Interviewer: The target is a bacterial DUF3168 domain-containing protein, and the starting design is a 64-residue minibinder.

Target sequence: MNREPIYAALFAKISAIPGLVTTSRRLRHWSDVNAVEQPALFQVQVREHQRPRKGIPALVTFRCELYLYVNTGNDLHDVTPATQLNSFMDAIEAALAPDRLTGFQTLGGTVSHCWIEGDIVTDEGVLGAQAVAIIPVNILANN

Starting design: QSFEEIFEEVMDLLEEWMEENGVSEDNVDSVREYLEERLPDMSSNVSTAIAVAMPLYEQAIKAQ

How does this binder sit on the target?

Designer: It uses helices 1 and 3. On helix 1, Glu8, Asp12 and Glu15 form salt bridges with a basic patch made by target Arg51 and Arg53. Binder Phe3 lies against target His113 and Trp115, and Phe7 against target Leu59 and Leu140, while Met11, Leu14 and Met18 gather around target Ile56. On helix 3, Thr48, Ala51 and Val52 meet target Phe104, and Leu56 rests on target Ile56, Pro57 and Leu59. All structures and outcomes here are computed, not measured in an experiment.

Interviewer: What does the binder swap Gln59Phe do, on helix 3?

Designer: Computed binding goes down. The glutamine only grazes target Pro57 and Asn142. A bulky, nonpolar ring may fit that edge poorly, but the variant has no reliable pose to confirm it. The starting design remains the current lead.

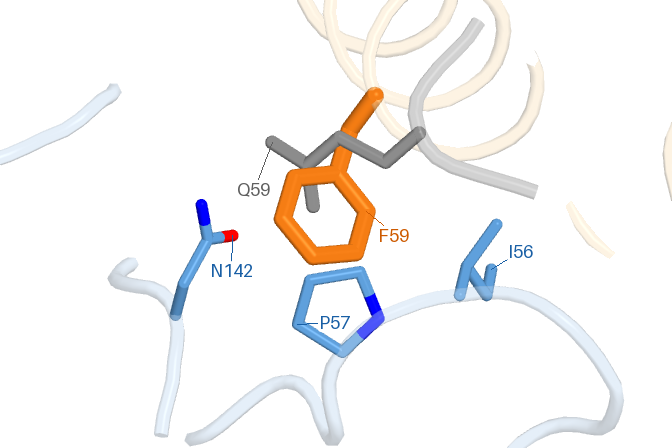
Gln59Phe is shown near target Ile56, Pro57 and Asn142, with the old side chain gray, the new one orange and target residues blue. Here and below, any dashes link polar atoms that lie close in one sampled model; a bond that most other predictions lack is treated as absent in the text.

Interviewer: What about Arg32Gln, on helix 2?

Designer: It leaves computed binding about the same, so it is not kept. The swap removes a positive charge, but neither side chain has a lasting contact with the target.

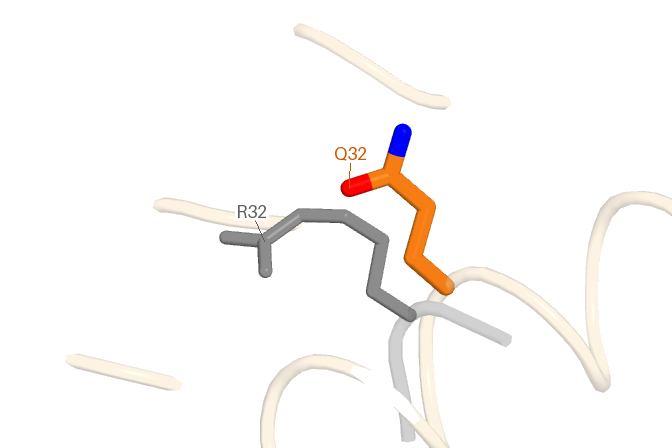
Arg32Gln is shown with no target residue close enough to draw.

Interviewer: And Tyr34Trp, on the same helix?

Designer: This is expected to make little difference, and the current lead stands. Neither tyrosine nor tryptophan steadily engages the target, so the larger ring probably has nothing there to cover.

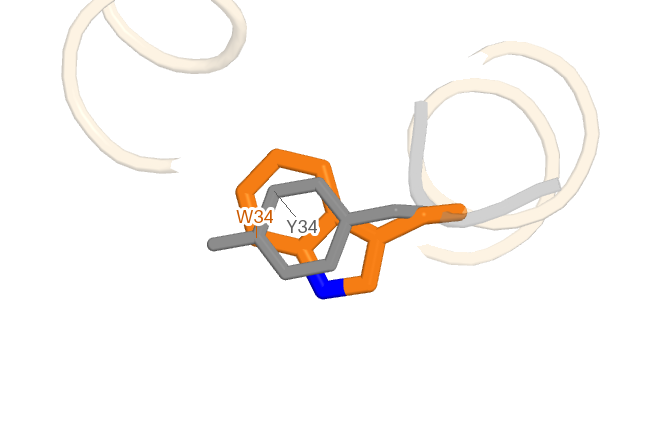
Tyr34Trp appears without target residues, as none is near enough.

Interviewer: How does Leu14Trp fare, on helix 1?

Designer: Computed binding holds level. Leucine rests against target Ile56, whereas tryptophan finds no steady partner. Elsewhere, binder Glu4 gains a salt bridge to target Arg51 and a hydrogen bond to target Thr61, but binder Asp12 loses its bridge to that arginine, and Met11 and Met18 lose some packing. The gains and losses may cancel, and leucine stays.

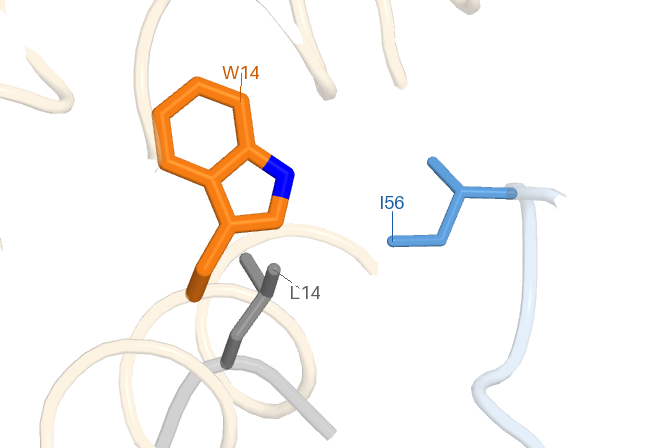
Leu14Trp is shown beside target Ile56.

Interviewer: What happens with Ser2Asn, in the loop at the binder's N-terminus?

Designer: The prediction hardly moves, so serine is retained. Serine only brushes target Glu117, and the larger asparagine settles against it, but that extra contact seems to be worth little.

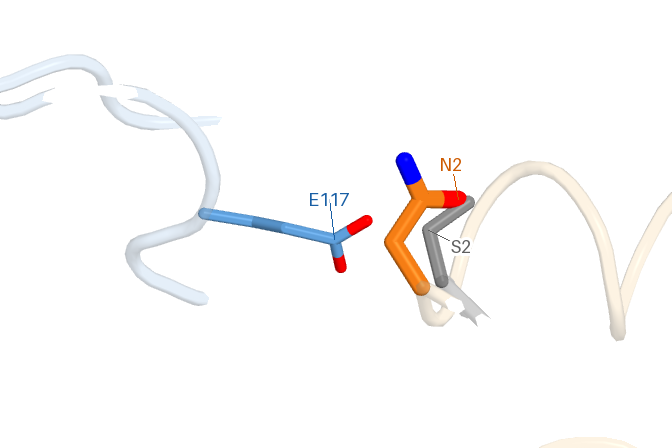
Ser2Asn is shown next to target Glu117.

Interviewer: And Ser2Lys at the same position?

Designer: Computed binding is again about level. Lysine lies against target Glu117 but makes no modelled salt bridge, despite the opposite charges. Being near a partner does not guarantee an ion pair, and the swap is set aside.

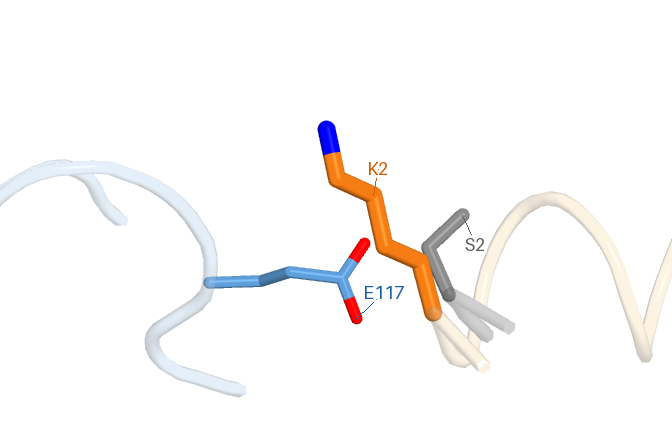
Ser2Lys is drawn with target Glu117.

Interviewer: Back on helix 1, what does Leu14Met do?

Designer: It is expected neither to help nor to hurt. The flexible methionine keeps only a faint touch on target Ile56, while binder Glu8 picks up a backbone hydrogen bond with target Arg53. One may offset the other, and the current lead is unchanged.

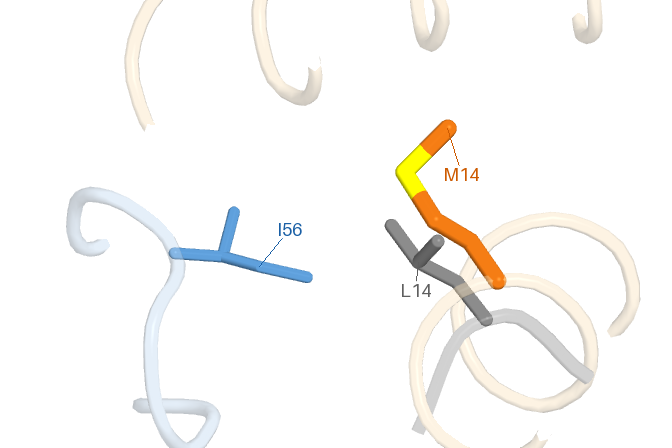
Leu14Met is shown near target Ile56.

Interviewer: What about Phe3Ile, at the start of that helix?

Designer: Computed binding stays roughly where it is. Phenylalanine lies against target His113 and Trp115 and has a backbone hydrogen bond with target Glu117. With the smaller isoleucine the pose is uncertain, so the contacts cannot explain why losing the ring is tolerated. Phenylalanine stays.

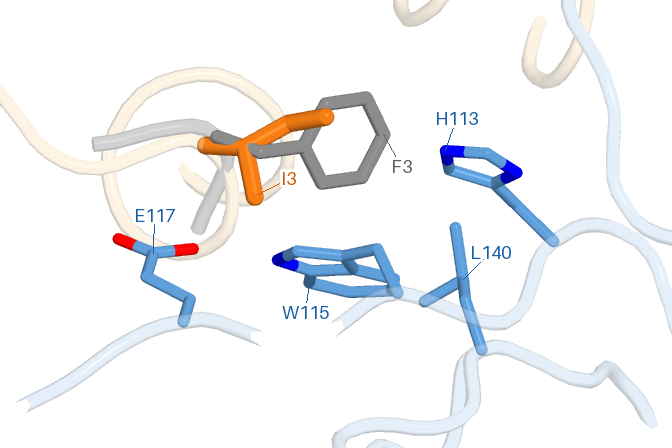
Phe3Ile is shown among target His113, Trp115, Glu117 and Leu140.

Interviewer: How about Thr48Met, on helix 3?

Designer: No real change is predicted, and it is not carried forward. Methionine keeps threonine's contacts with target Phe104 and His113 and also reaches target Gly103. Meanwhile binder Glu15 loses its salt bridge to target Arg53, which may cancel the added packing.

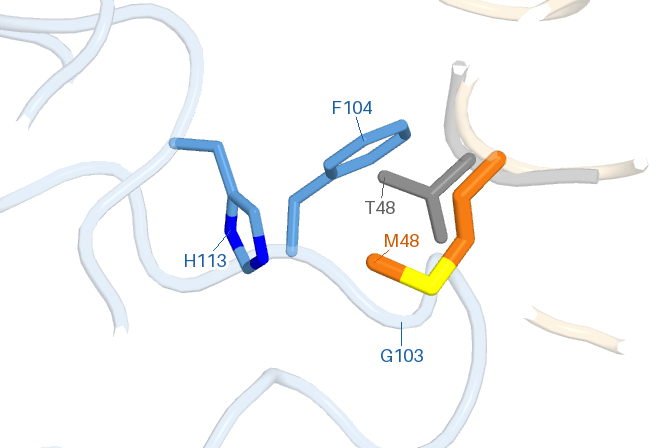
Thr48Met is drawn with target Gly103, Phe104 and His113.

Interviewer: What does Leu14Val give, on helix 1?

Designer: Much the same computed binding, so leucine remains. The shorter valine scarcely reaches target Ile56, and binder Leu56 also loses contact with that residue, while binder Glu8 gains contacts with target Arg51 and Arg53. With tryptophan, methionine and valine all neutral, close packing from position 14 appears dispensable.

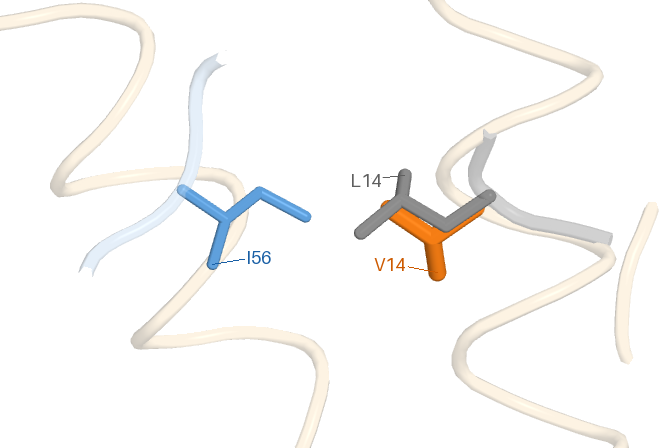
Leu14Val is shown alongside target Ile56.

Interviewer: And Gln59Thr, on helix 3?

Designer: That comes out about even with the current lead and is not adopted. Glutamine's contact with target Pro57 and Asn142 is marginal, and threonine cannot be placed reliably. Since phenylalanine is expected to hurt here, this edge may prefer smaller or polar side chains.

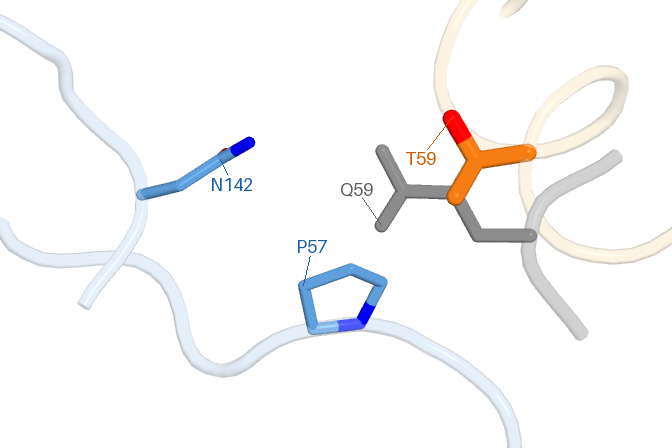
Gln59Thr is shown near target Pro57 and Asn142.

Interviewer: What about Ser43Asp, in the loop before helix 3?

Designer: Computed binding is essentially unchanged, so serine stays. Neither residue keeps in touch with the target, and the added negative charge apparently finds no partner.

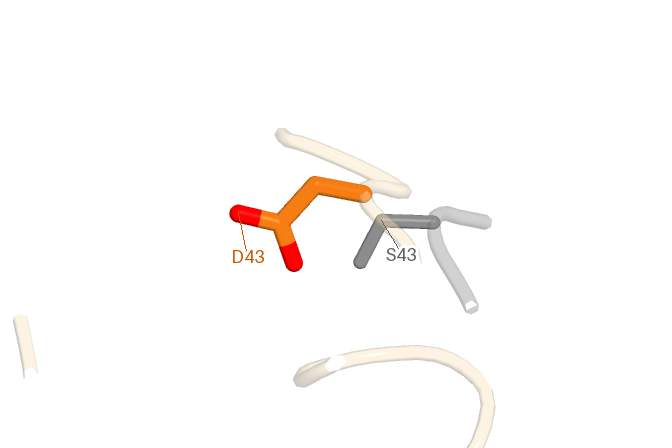
Ser43Asp is shown with no target residue within drawing range.

Interviewer: How does Ala51Asp fare, on helix 3?

Designer: It is predicted to be about neutral and is left out. Alanine's methyl group sits against target Phe104. A carboxylate would normally be a poor match for an aromatic face, but the variant's pose is unresolved, so the tolerance goes unexplained.

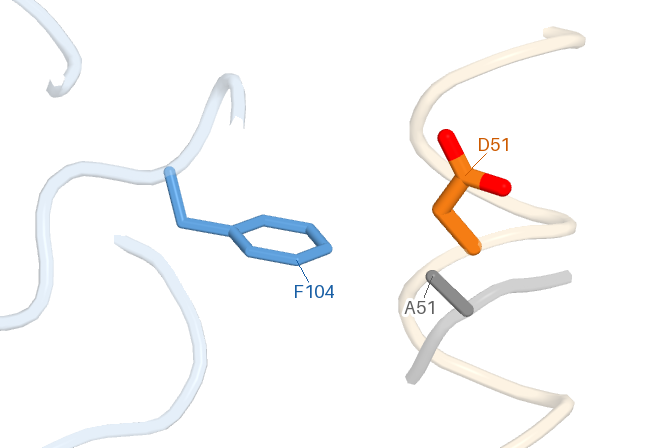
Ala51Asp is shown beside target Phe104.

Interviewer: And Glu8Asp, on helix 1?

Designer: Computed binding barely shifts, and glutamate is kept. It forms salt bridges with target Arg51 and Arg53. Aspartate offers the same charge on a shorter arm, which might be enough, though there is no dependable pose to show that the bridges survive.

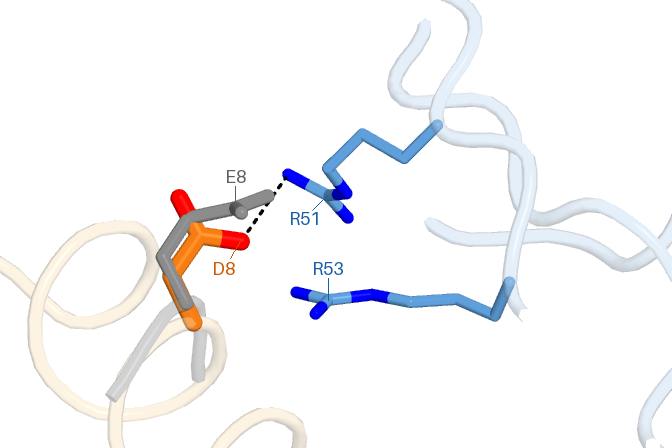
Glu8Asp is drawn with target Arg51 and Arg53.

Interviewer: What does Val52Gln do, on helix 3?

Designer: Computed binding goes up, and this variant becomes the current lead. Valine leans on target Phe104. Glutamine instead lies against target Ser112, in a strand, and hydrogen-bonds to both its side chain and its backbone. A longer arm ending in an amide seems well suited to those polar groups.

Other contacts shift too. Binder Glu4 gains a salt bridge to target Arg51 and a hydrogen bond to target Thr61, and binder Leu56 reaches target Asn142. Binder Phe3 loses its contacts with target Trp115 and Glu117, and Asp12 its bridge to target Arg51. The benefit may therefore come partly from this wider rearrangement.

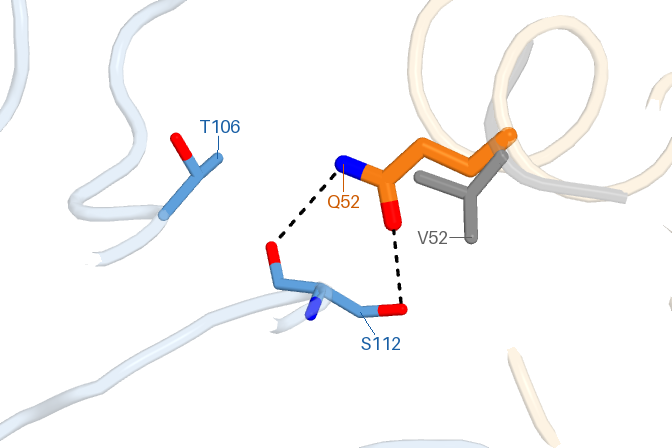
Val52Gln is shown near target Thr106 and Ser112, with the old binder laid onto the new pose.

Interviewer: With Gln52 in place, what about Glu4Leu, on helix 1?

Designer: It is expected to hurt badly, so glutamate stays. In the current lead, Glu4 pairs with target Arg51, hydrogen-bonds to target Thr61 and rests against target Leu140. Leucine can offer packing but neither polar interaction. That is the likely cost, although the variant's own pose is uncertain.

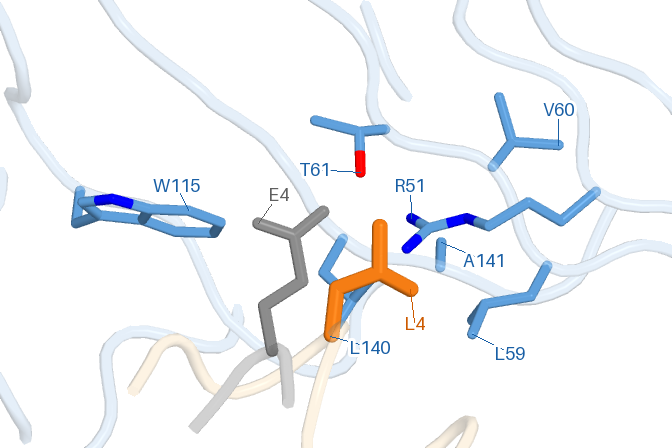
Glu4Leu is shown near target Arg51, Thr61, Trp115 and Leu140, with the variant laid onto the earlier design's pose.

Interviewer: And Phe3Trp, next door?

Designer: Computed binding goes down sharply, and the swap is dropped. In the current lead, phenylalanine nestles among target Phe104, His113 and Leu140. Tryptophan's larger ring system may not fit that space, though no trustworthy pose shows a clash. A size limit would agree with the smaller isoleucine being neutral, albeit in the starting design.

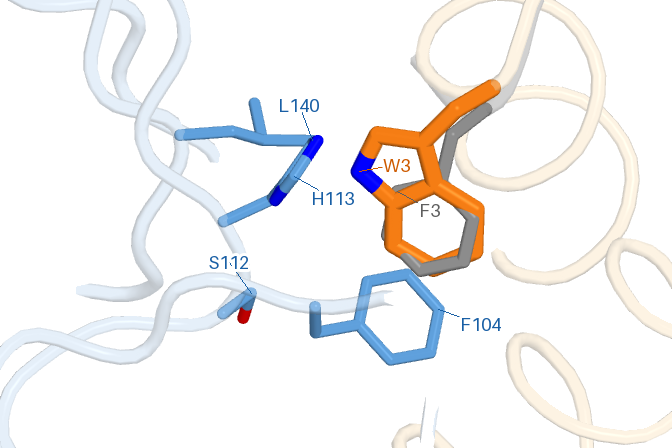
Phe3Trp is shown among target Phe104, Ser112, His113 and Leu140.

Interviewer: What happens with Thr48Tyr, on helix 3?

Designer: Computed binding goes up by a large margin, and Tyr48 joins Gln52 in the current lead. Threonine touches target Phe104. Tyrosine keeps that packing and adds a hydrogen bond to the backbone of target Ser112. It plausibly suits the site because its ring can cover a nonpolar surface while its hydroxyl reaches farther than threonine's. Methionine has no such hydroxyl and is neutral here, though that comparison is without Gln52.

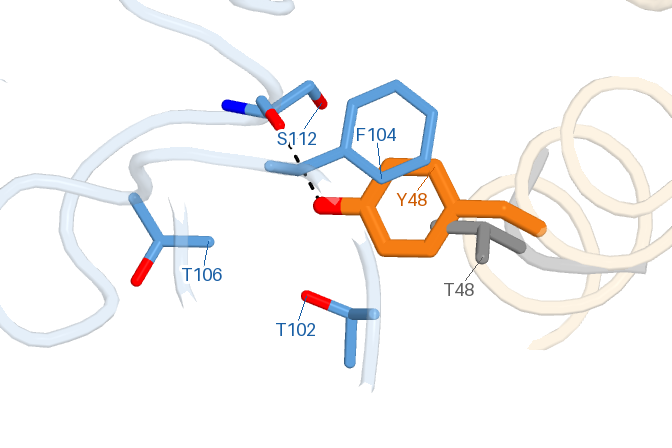
Thr48Tyr is drawn with target Thr102, Phe104, Thr106 and Ser112.

Interviewer: How about Met11Leu, on helix 1?

Designer: This is expected to help, and it is carried into the current lead. Methionine lies against target Ile56. Leucine keeps that contact, also meets target Arg53 and Leu59, and has a backbone hydrogen bond with the arginine. Its branched, less flexible shape may fill the space beside this target loop more snugly. Elsewhere, binder Tyr48 gains packing with target Ser112, and Leu56 with target Ile56, while binder Phe3 parts from target His113, and Phe7 from target Leu140.

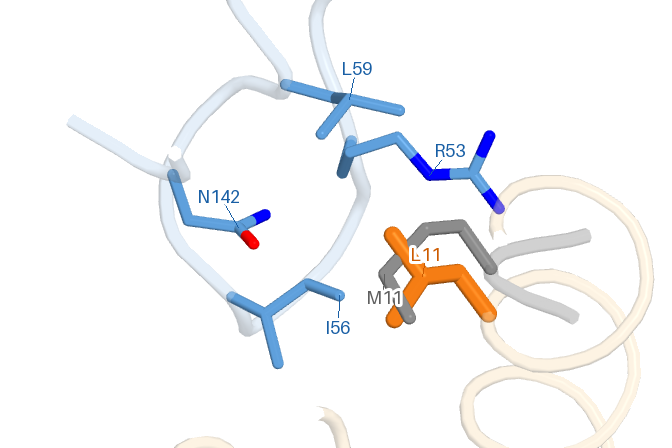
Met11Leu is shown among target Arg53, Ile56, Leu59 and Asn142.

Interviewer: Which design is best overall?

Designer: The one carrying Met11Leu+Thr48Tyr+Val52Gln. Its computed binding is far above the starting design's, and its interface is predicted with confidence.

Final design: QSFEEIFEEVLDLLEEWMEENGVSEDNVDSVREYLEERLPDMSSNVSYAIAQAMPLYEQAIKAQ

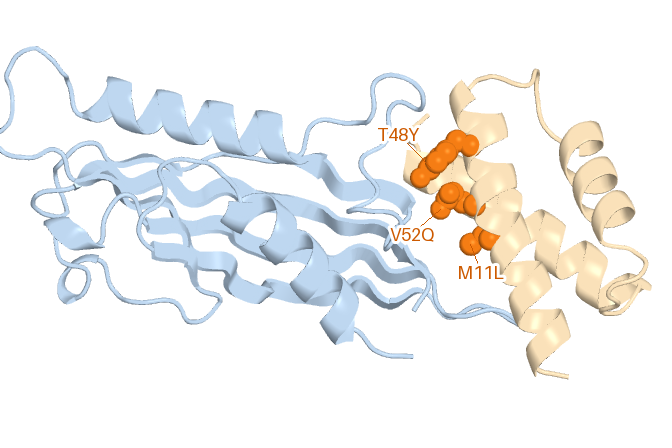
The whole final complex is shown with the target pale blue, the binder pale orange and the side chains that differ from the start as orange spheres.

Interviewer: So what does this target want from a binder?

Designer: On helix 3, the predictions favor side chains long enough to hydrogen-bond with target Ser112: glutamine at 52, and tyrosine at 48, which also covers target Phe104.

On helix 1, they favor acidic residues facing the target's arginines. Glu4 has the strongest support, linking target Arg51 and Thr61. In the final model, binder Glu8 also pairs with target Arg51, and Asp12 and Glu15 with target Arg53.

For nonpolar packing, they favor leucine over methionine at 11, with binder Phe7, Leu14, Met18 and Leu56 completing the cover over target Ile56 and Leu59, and Phe3 fitting against target Phe104 and Leu140.

The things to avoid, by these predictions, are trading the acid at 4 for leucine, enlarging the ring at 3 to tryptophan, and putting phenylalanine at 59. The swaps at binder positions 2, 14, 32, 34 and 43 make little difference. Overall, the predictions favor packing that comes with well-placed hydrogen bonds over added bulk alone.